# Nanobody mutations against a Flavobacteriaceae winged helix-turn-helix regulator

Target, a transcriptional regulator or one domain of it: MTKKSYCPVYQSLNTIGDKWSLIIIRDIIYHRKHHFNDFLSSKEKISKSTLSNRLKKLVENGIIMKVPDASHKQKNKYVLTLKGIELVPIIAELYLFSGSLDDVNMSLNDNRLVRAFIDDKTNFINISKKYLIEETEKVFEDYPELLIQQ

Starting nanobody: QVQLQESGGGTVQPGGSLKLSCSAAPEPGTKIKTTGWFRQAPGQEREFVAGINWKSGNTYYADSVKGRFTISRDNAMNAVYLQMNSVKAEDTAVYYCAALARVRSRKSYSLYVYWGQGTQVTVSS

Folding the sequences together gives this model.
């Protein structure tokens, strides 16, 4: 039997502690990706099998939830839960930490995001969270059965 | 914060009726957005029964209760009701009220989901 660490950081990493999970969360927060094929289009080139596994894990851990997409046949729409929205500061710190790395190339959009976090981290995090909270509120208004996942 | 209290549970005969109530006591600056009823039978997972949006009044029902149960609300009383008609043995469960509420703070808006303690409904002859 493998003993589990009681460290809070270790326990958090069991939920979000792989790069693909964090890339999916980044994509929902800052690239407005919600569907399986949206996540496949990221430049990091996640495989279909890895993506499927990580989406399932994030749903099971209550970080994201599936929402019916009335405008499409059987496409699942993935949105952050209220718990998942609390990961915004973590993604923000990853953007900021990248400034400490050598030889980092950034897209124009990523450079803009890093500058926003540098200028006023607390405010930009709060703006991001407000937008996501409003989206999630609408989900629960349209699909009250999803309250069970709280 | 919102405190939720269910009432009205009890024993009812198959085919009978029962009305559940959930009184909500939101603190100042807290607004209820959506409420719903959920239930859990012994050995089963909790499941959705019915929901109502407080602004629009739109209602939602699980297929298993559609046509038999009616959710309603009273905005003045901060209450939500579940009228259970034509009850069946499979409706035996603990019924829970849940509410999505927006809590205003000085610098942000937050959403929270609150749960009641549950009320037992038993359908038996």
């Amino acid at each position: 039997m493998t003993k589990k660490s009681y460290c809070p950081v270790y326990q958090s990493l069991n939920t979000i502690g792989d790069k693909w999970s964090l890339i999916i969360i980044r994509d929902i927060i800052y690239h407005r990706k919600h569907h399986f094929n949206d996540f496949l289009s990221s430049k990091e080139k996640i495989s279909k099998s890895t993506l499927s596994n990580r989406l399932k894990k994030l749903v099971e851990n209550g970080i994201i939830m599936k929402v019916p997409d009335a405008s499409h046949k059987q496409k699942n729409k993935y949105v952050l839960t209220l718990k998942g929205i609390e990961l915004v500061p973590i993604i923000a710190e990853l953007y900021l930490f990248s400034g400490s790395l050598d030889d980092v190339n950034m897209s124009l959009n990523d450079n803009r995001l890093v500058r926003a976090f540098i200028d006023d981290k607390t405010n930009f995090i709060n703006i991001s969270k407000k937008y996501l909270i409003e989206e999630t509120e609408k989900v629960f208004e349209d699909y009250p059965e999803l309250l069970i996942q709280q | 914060q919102v405190q939720l209290q269910e009432s009205g549970g009890g024993t009812v005969q198959p085919g009978g009726s029962l009305k559940l109530s959930c009184s909500a006591a939101p603190e100042p600056g807290t607004k209820i957005k959506t409420t719903g009823w959920f239930r859990q039978a012994p050995g089963q997972e909790r499941e959705f029964v019915a929901g109502i949006n407080w602004k629009s009044g739109n209602t939602y029902y699980a297929d298993s209760v559609k046509g038999r149960f009616t959710i309603s609300r009273d905005n003045a009383m901060n209450a939500v009701y579940l009228q259970m008609n034509s009850v069946k043995a499979e409706d035996t469960a603990v019924y829970y009220c849940a509410a999505l509420a927006r809590v205003r703070s000085r610098k942000s808006y937050s959403l929270y989901v609150y749960w009641g303690q549950g009320t037992q409904v038993t359908v038996s002859s």

The site is largely helical and mixes hydrophobic side chains with glutamates. The nanobody's CDR3 covers target Leu82, Ile133, Phe140 and Leu147, its Lys33 and Arg102 pair with Glu137, and its framework rests against Pro144, Glu145 and Ile148.

The structures are models, so every effect on binding here is a prediction. Numbering runs sequentially along each chain, without an antibody scheme. Leu82, Glu86 and everything from 122 upward belong to the target; the other residues discussed are the binder's. The baseline is the best design so far.

## Y109Q/L111R/Y112F

Y109Q/L111R/Y112F gives a predicted loss, leaving the start as baseline. Leu111 packs against target Leu82, Ile133 and Glu137, whereas arginine finds no stable partner. Gln109 also loses the tyrosine's contact with Lys130. Phe112 moves onto Leu82 and Ile133, apparently without compensating.

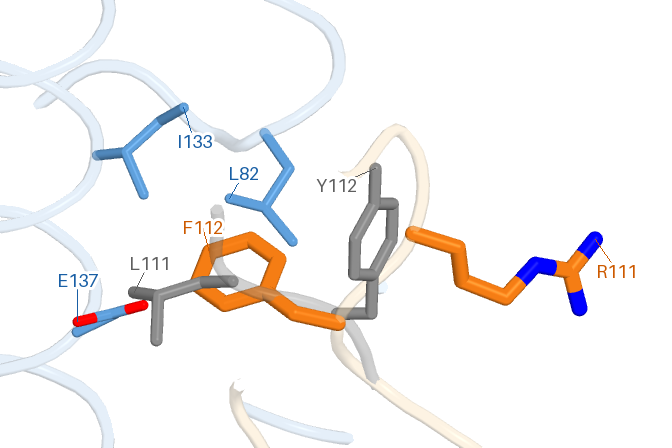
L111R and Y112F near target Leu82, Ile133 and Glu137, with the old binder overlaid on the new pose, old side chains gray, new ones orange and target residues blue. These views use one predicted model apiece and draw its polar contacts as dashes; a bond that most other predictions lack is treated as absent in the text.

## L100W/V113T

With L100W/V113T, predicted affinity decreases sharply, and the pair is dropped. Baseline Leu100 touches target Phe140 and Leu147, and Val113 touches Gln150. The variant has no reliable pose, so crowding by tryptophan is only a guess.

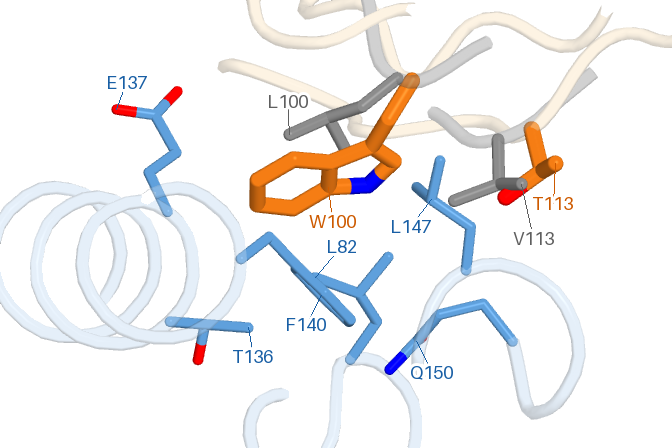
L100W and V113T with target Phe140, Leu147 and Gln150.

## T34V/Y109T

T34V/Y109T is superior by the score and becomes the baseline. In CDR1, Thr34 only grazes the target, while the similarly sized valine packs on Glu141 and Pro144. Swapping a hydroxyl for a methyl plausibly suits these nonpolar contacts. Thr109 mostly withdraws from Lys130, and neither mutation can be credited alone.

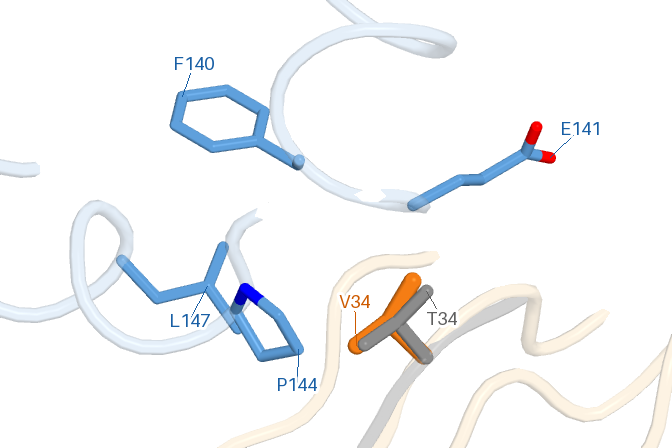
T34V beside target Phe140, Glu141, Pro144 and Leu147.

## K33H/V34W/L111H

K33H/V34W/L111H brings a large predicted loss and is discarded. Both histidines hydrogen-bond to target Glu137, but the Lys33 salt bridge disappears. Trp34 trades Glu141 for Leu147, and binder Tyr60 loses its hydrogen bond to the Glu141 backbone, suggesting that the bulky ring disturbs its surroundings.

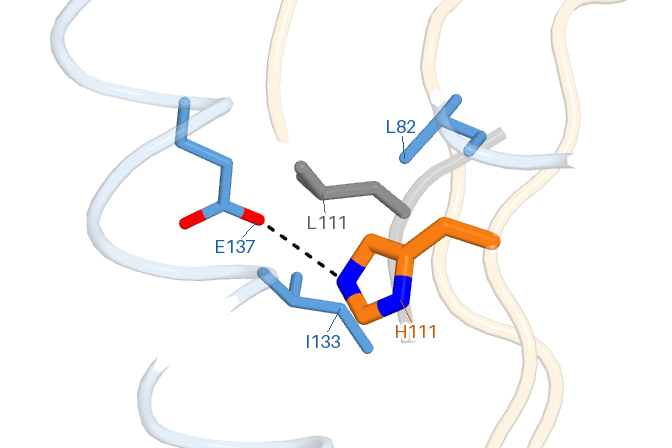
L111H with target Leu82, Ile133 and Glu137.

## K107G/Y112K/V113L

Predicted affinity increases with K107G/Y112K/V113L, and all three are kept. Leu113 retains target Gln150 and also reaches Leu147, extending the hydrophobic contact. Gly107 and Lys112 make only glancing contacts, replacing residues with no stable ones. The gain comes despite losing the Lys33 salt bridge.

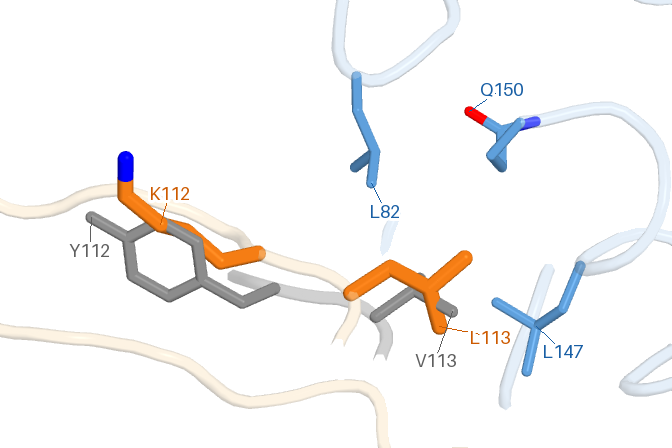
V113L and Y112K near target Leu82, Leu147 and Gln150.

## Y60L/L113D

Y60L/L113D is inferior by the score, so the baseline stands. Leu60 keeps target Pro144 but loses Asp142 and the hydrogen bond to Glu141. Asp113 leaves Leu147 and Gln150 for Leu82. Placing a carboxylate against a leucine is a plausible cost.

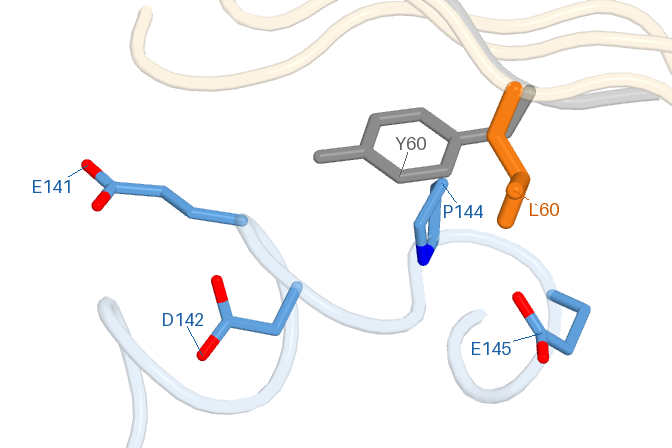
Y60L beside target Glu141, Asp142 and Pro144.

## K33H/Y60R

K33H/Y60R leaves predicted affinity about level and is not adopted. His33 touches target Glu137 as lysine does. Arg60 shifts the backbone hydrogen bond from Glu141 to Asp142 and adds a salt bridge to Glu145. An exposed ion pair may only repay the cost of shedding water.

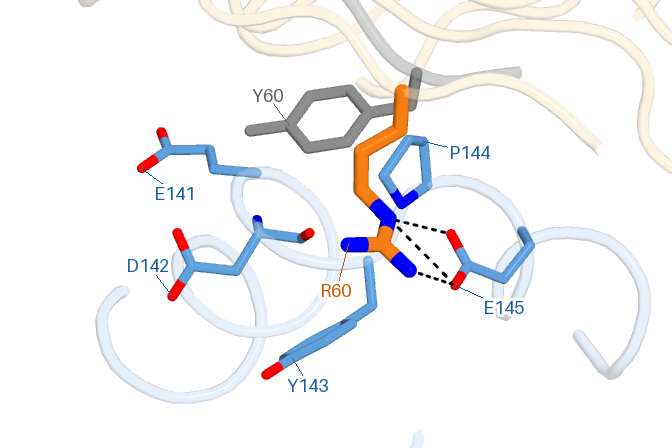
Y60R with target Glu141, Asp142, Tyr143, Pro144 and Glu145.

## N53A/Y60H/L111V

For N53A/Y60H/L111V, the score is essentially unchanged, and so is the baseline. Ala53 still touches target Glu141, and His60 bonds to the Asp142 backbone. Val111 gives up Thr136 but holds Leu82, Ile133 and Glu137, so a smaller hydrophobe seems adequate.

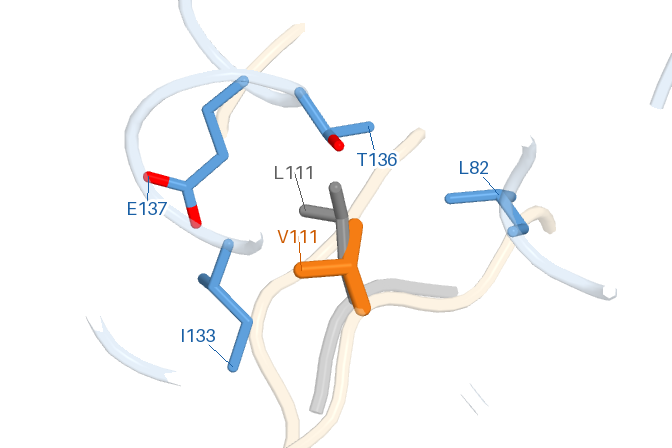
L111V against target Leu82, Ile133, Thr136 and Glu137.

## N53V/S108L

N53V/S108L yields a predicted gain and is carried forward. Ser108 merely brushes target Asn126, whereas leucine lies against Thr122 and Ile125, covering additional nonpolar surface. The backbone of binder Thr109 gains a hydrogen bond to Asn126, and Arg102 packs on Ile133 and Glu137. Val53 keeps the asparagine's Glu141 contact, making Leu108 the likelier contributor, though it is not tested alone.

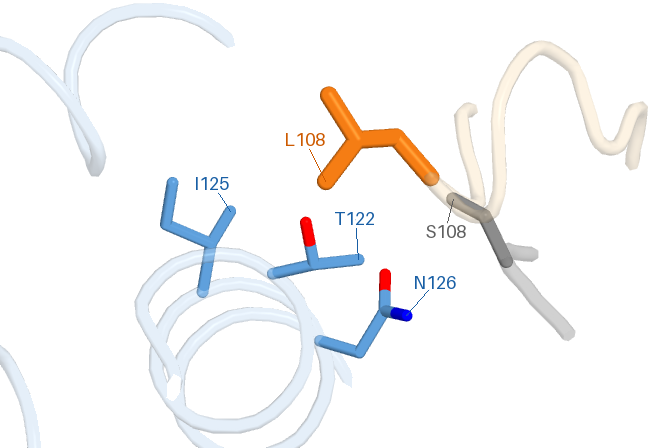
S108L near target Thr122, Ile125 and Asn126.

## T109P/L111N

T109P/L111N decreases predicted affinity and is set aside. Proline has no backbone NH, and position 109 loses its hydrogen bond to target Asn126, as does Gly107. Asn111 bonds to Glu137 but leaves Thr136 and sets a polar amide against Leu82 and Ile133, probably a poor trade.

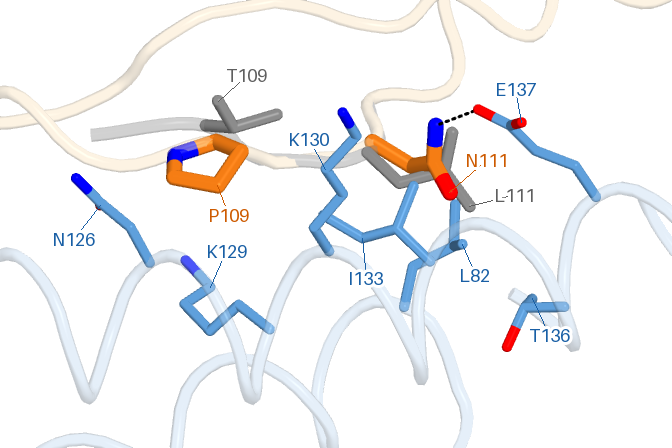
T109P and L111N with target Leu82, Asn126, Lys129, Ile133 and Glu137.

## R102S/R104K/G107L

A predicted loss follows R102S/R104K/G107L, and none is retained. Serine cannot reproduce Arg102's salt bridge to target Glu137 or its packing on Ile133. Lys104 loses only a marginal contact. Leu107 preserves the backbone bond to Asn126, but neighboring Leu108 comes off Thr122 and Ile125, so either loss could matter.

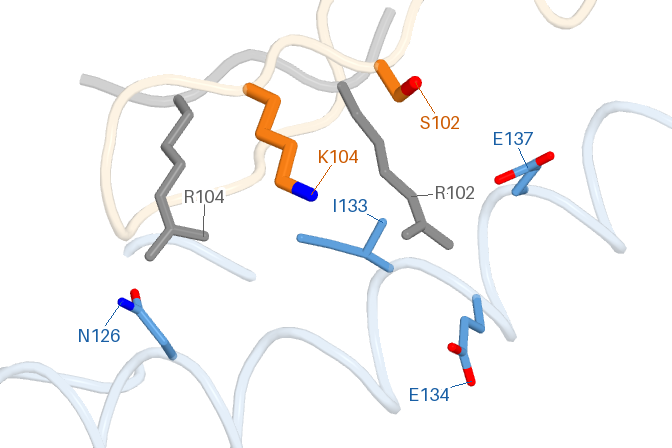
R102S and R104K near target Asn126, Ile133 and Glu137.

## G51I/S110D

By the score, G51I/S110D is inferior, and the baseline holds. Asp110 exchanges serine's hydrogen bond to target Glu86 for a salt bridge to Lys129, while binder Lys112 pairs with Glu86. Ile51 packs on Pro144, which glycine hardly reaches, but Tyr60 loses its Glu141 bond and Asp142 contact. The added bulk may push this region out of place.

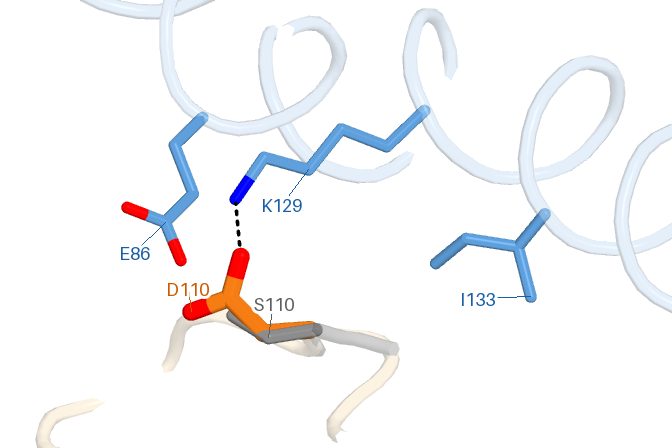
S110D with target Glu86, Lys129 and Ile133.

## K33Y/V34M/L100V

Predicted affinity falls steeply with K33Y/V34M/L100V, which is rejected. The nanobody adopts a different pose. Tyr33 spreads from target Glu137 onto Phe140 and Leu147, Met34 leaves Glu141 for Leu147, and Val100 loses Leu82 and Phe140. The larger CDR1 residues may be displacing CDR3 from its hydrophobic patch.

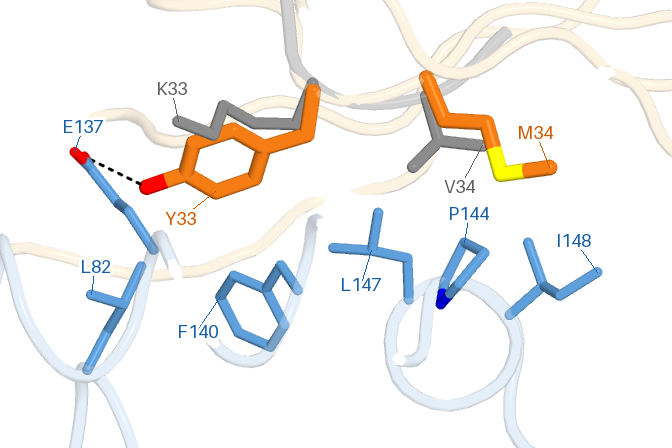
K33Y and V34M near target Glu137, Phe140 and Leu147, with the old binder overlaid on the new pose.

## L108I/S110R

L108I/S110R makes little predicted difference and is not kept. Ile108 holds target Ile125 while swapping Thr122 for Lys129. Arg110 replaces serine's hydrogen bond to Glu86 with a salt bridge, but repulsion from nearby Lys129 may cancel the benefit.

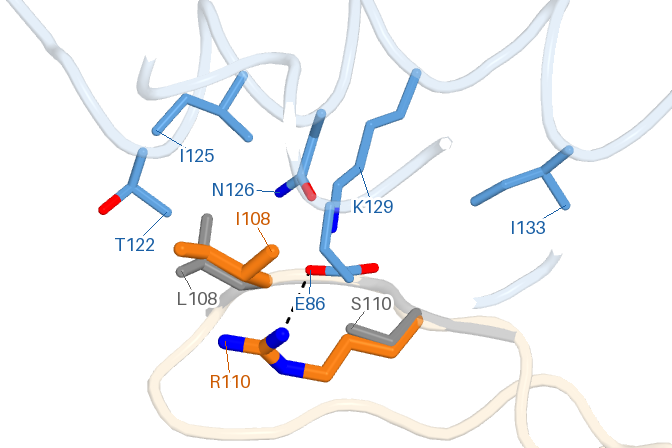
L108I and S110R with target Glu86, Thr122, Ile125 and Lys129.

## Y60Q/L100V

Y60Q/L100V scores about the same as the baseline, which stays. Gln60 retains only target Pro144, suggesting that the tyrosine's hydrogen bond is dispensable. Val100 loses Leu82 but holds Phe140 and Leu147. Its tolerance here points toward CDR1 as the trouble in K33Y/V34M/L100V.

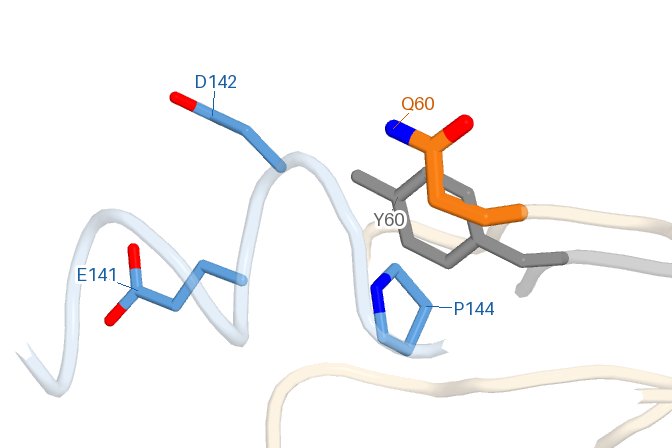
Y60Q beside target Glu141, Asp142 and Pro144.

## V53L/Y60F/R106K

With V53L/Y60F/R106K, predicted affinity holds steady and the baseline remains. Leu53 touches target Glu141 as valine does, and Lys106 loses only a faint Thr122 contact. Phe60, lacking the hydroxyl, gives up Glu141 and Asp142 but stays on Pro144, a contact common to every residue tried there.

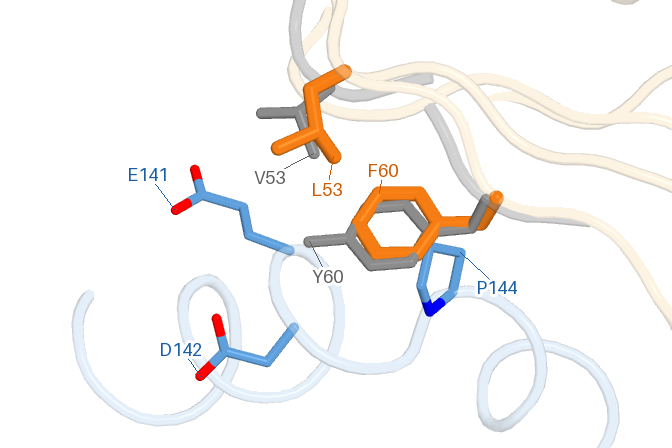
V53L and Y60F with target Glu141, Asp142 and Pro144.

## G51V/G107P

G51V/G107P produces a large predicted loss and is discarded. Val51 packs on target Pro144, and Pro107 adds Thr122 while keeping glycine's backbone bond to Asn126. Elsewhere, Val34 loses Glu141, Tyr60 loses Asp142 and Arg102 packs less against Glu137. Crowding or backbone strain is possible, but the contacts do not explain so large a drop.

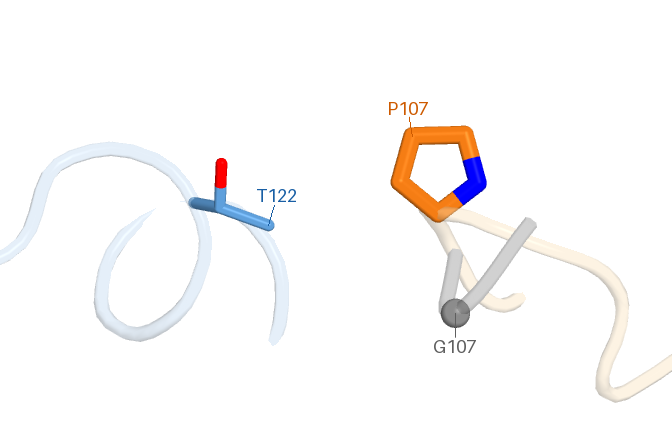
G107P beside target Thr122.

## The resulting design

The best design combines T34V/N53V/K107G/S108L/Y109T/Y112K/V113L. It is far superior to the start by the score, with a confidently modeled interface.

Final sequence: QVQLQESGGGTVQPGGSLKLSCSAAPEPGTKIKVTGWFRQAPGQEREFVAGIVWKSGNTYYADSVKGRFTISRDNAMNAVYLQMNSVKAEDTAVYYCAALARVRSRGLTSLKLYWGQGTQVTVSS

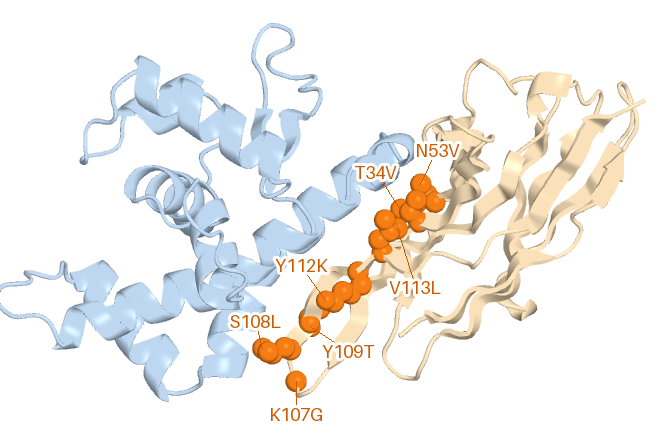
The whole final complex, with the target pale blue, the binder pale orange and side chains that differ from the start as orange spheres.

## What this target wants

The predictions favor moderately sized hydrophobes along CDR3: Leu108 on target Thr122 and Ile125, Leu111 on Leu82 and Ile133, Leu100 on Phe140 and Leu147, and Leu113 on Leu147. Valine appears tolerated at 100 and 111, and isoleucine at 108.

They also favor keeping Arg102 paired with target Glu137, Ser110 bonded to Glu86, and the backbone at 107 and 109 bonded to Asn126, with 109 also reaching Lys129. Valines at 34 and 53 meet Glu141, while framework Phe38, Arg46 and Phe48 cover Pro144, Glu145 and Ile148. Position 60 accepts varied side chains against Pro144.

The models argue against bulk at 34, tryptophan at 100, replacing Gly51 or Gly107, proline at 109, polar residues at 111 and aspartate at 113. These warnings come from combined mutations, so individual blame remains uncertain. Despite the site's many glutamates, no variant that adds a salt bridge shows a predicted gain, while each improvement adds nonpolar contact.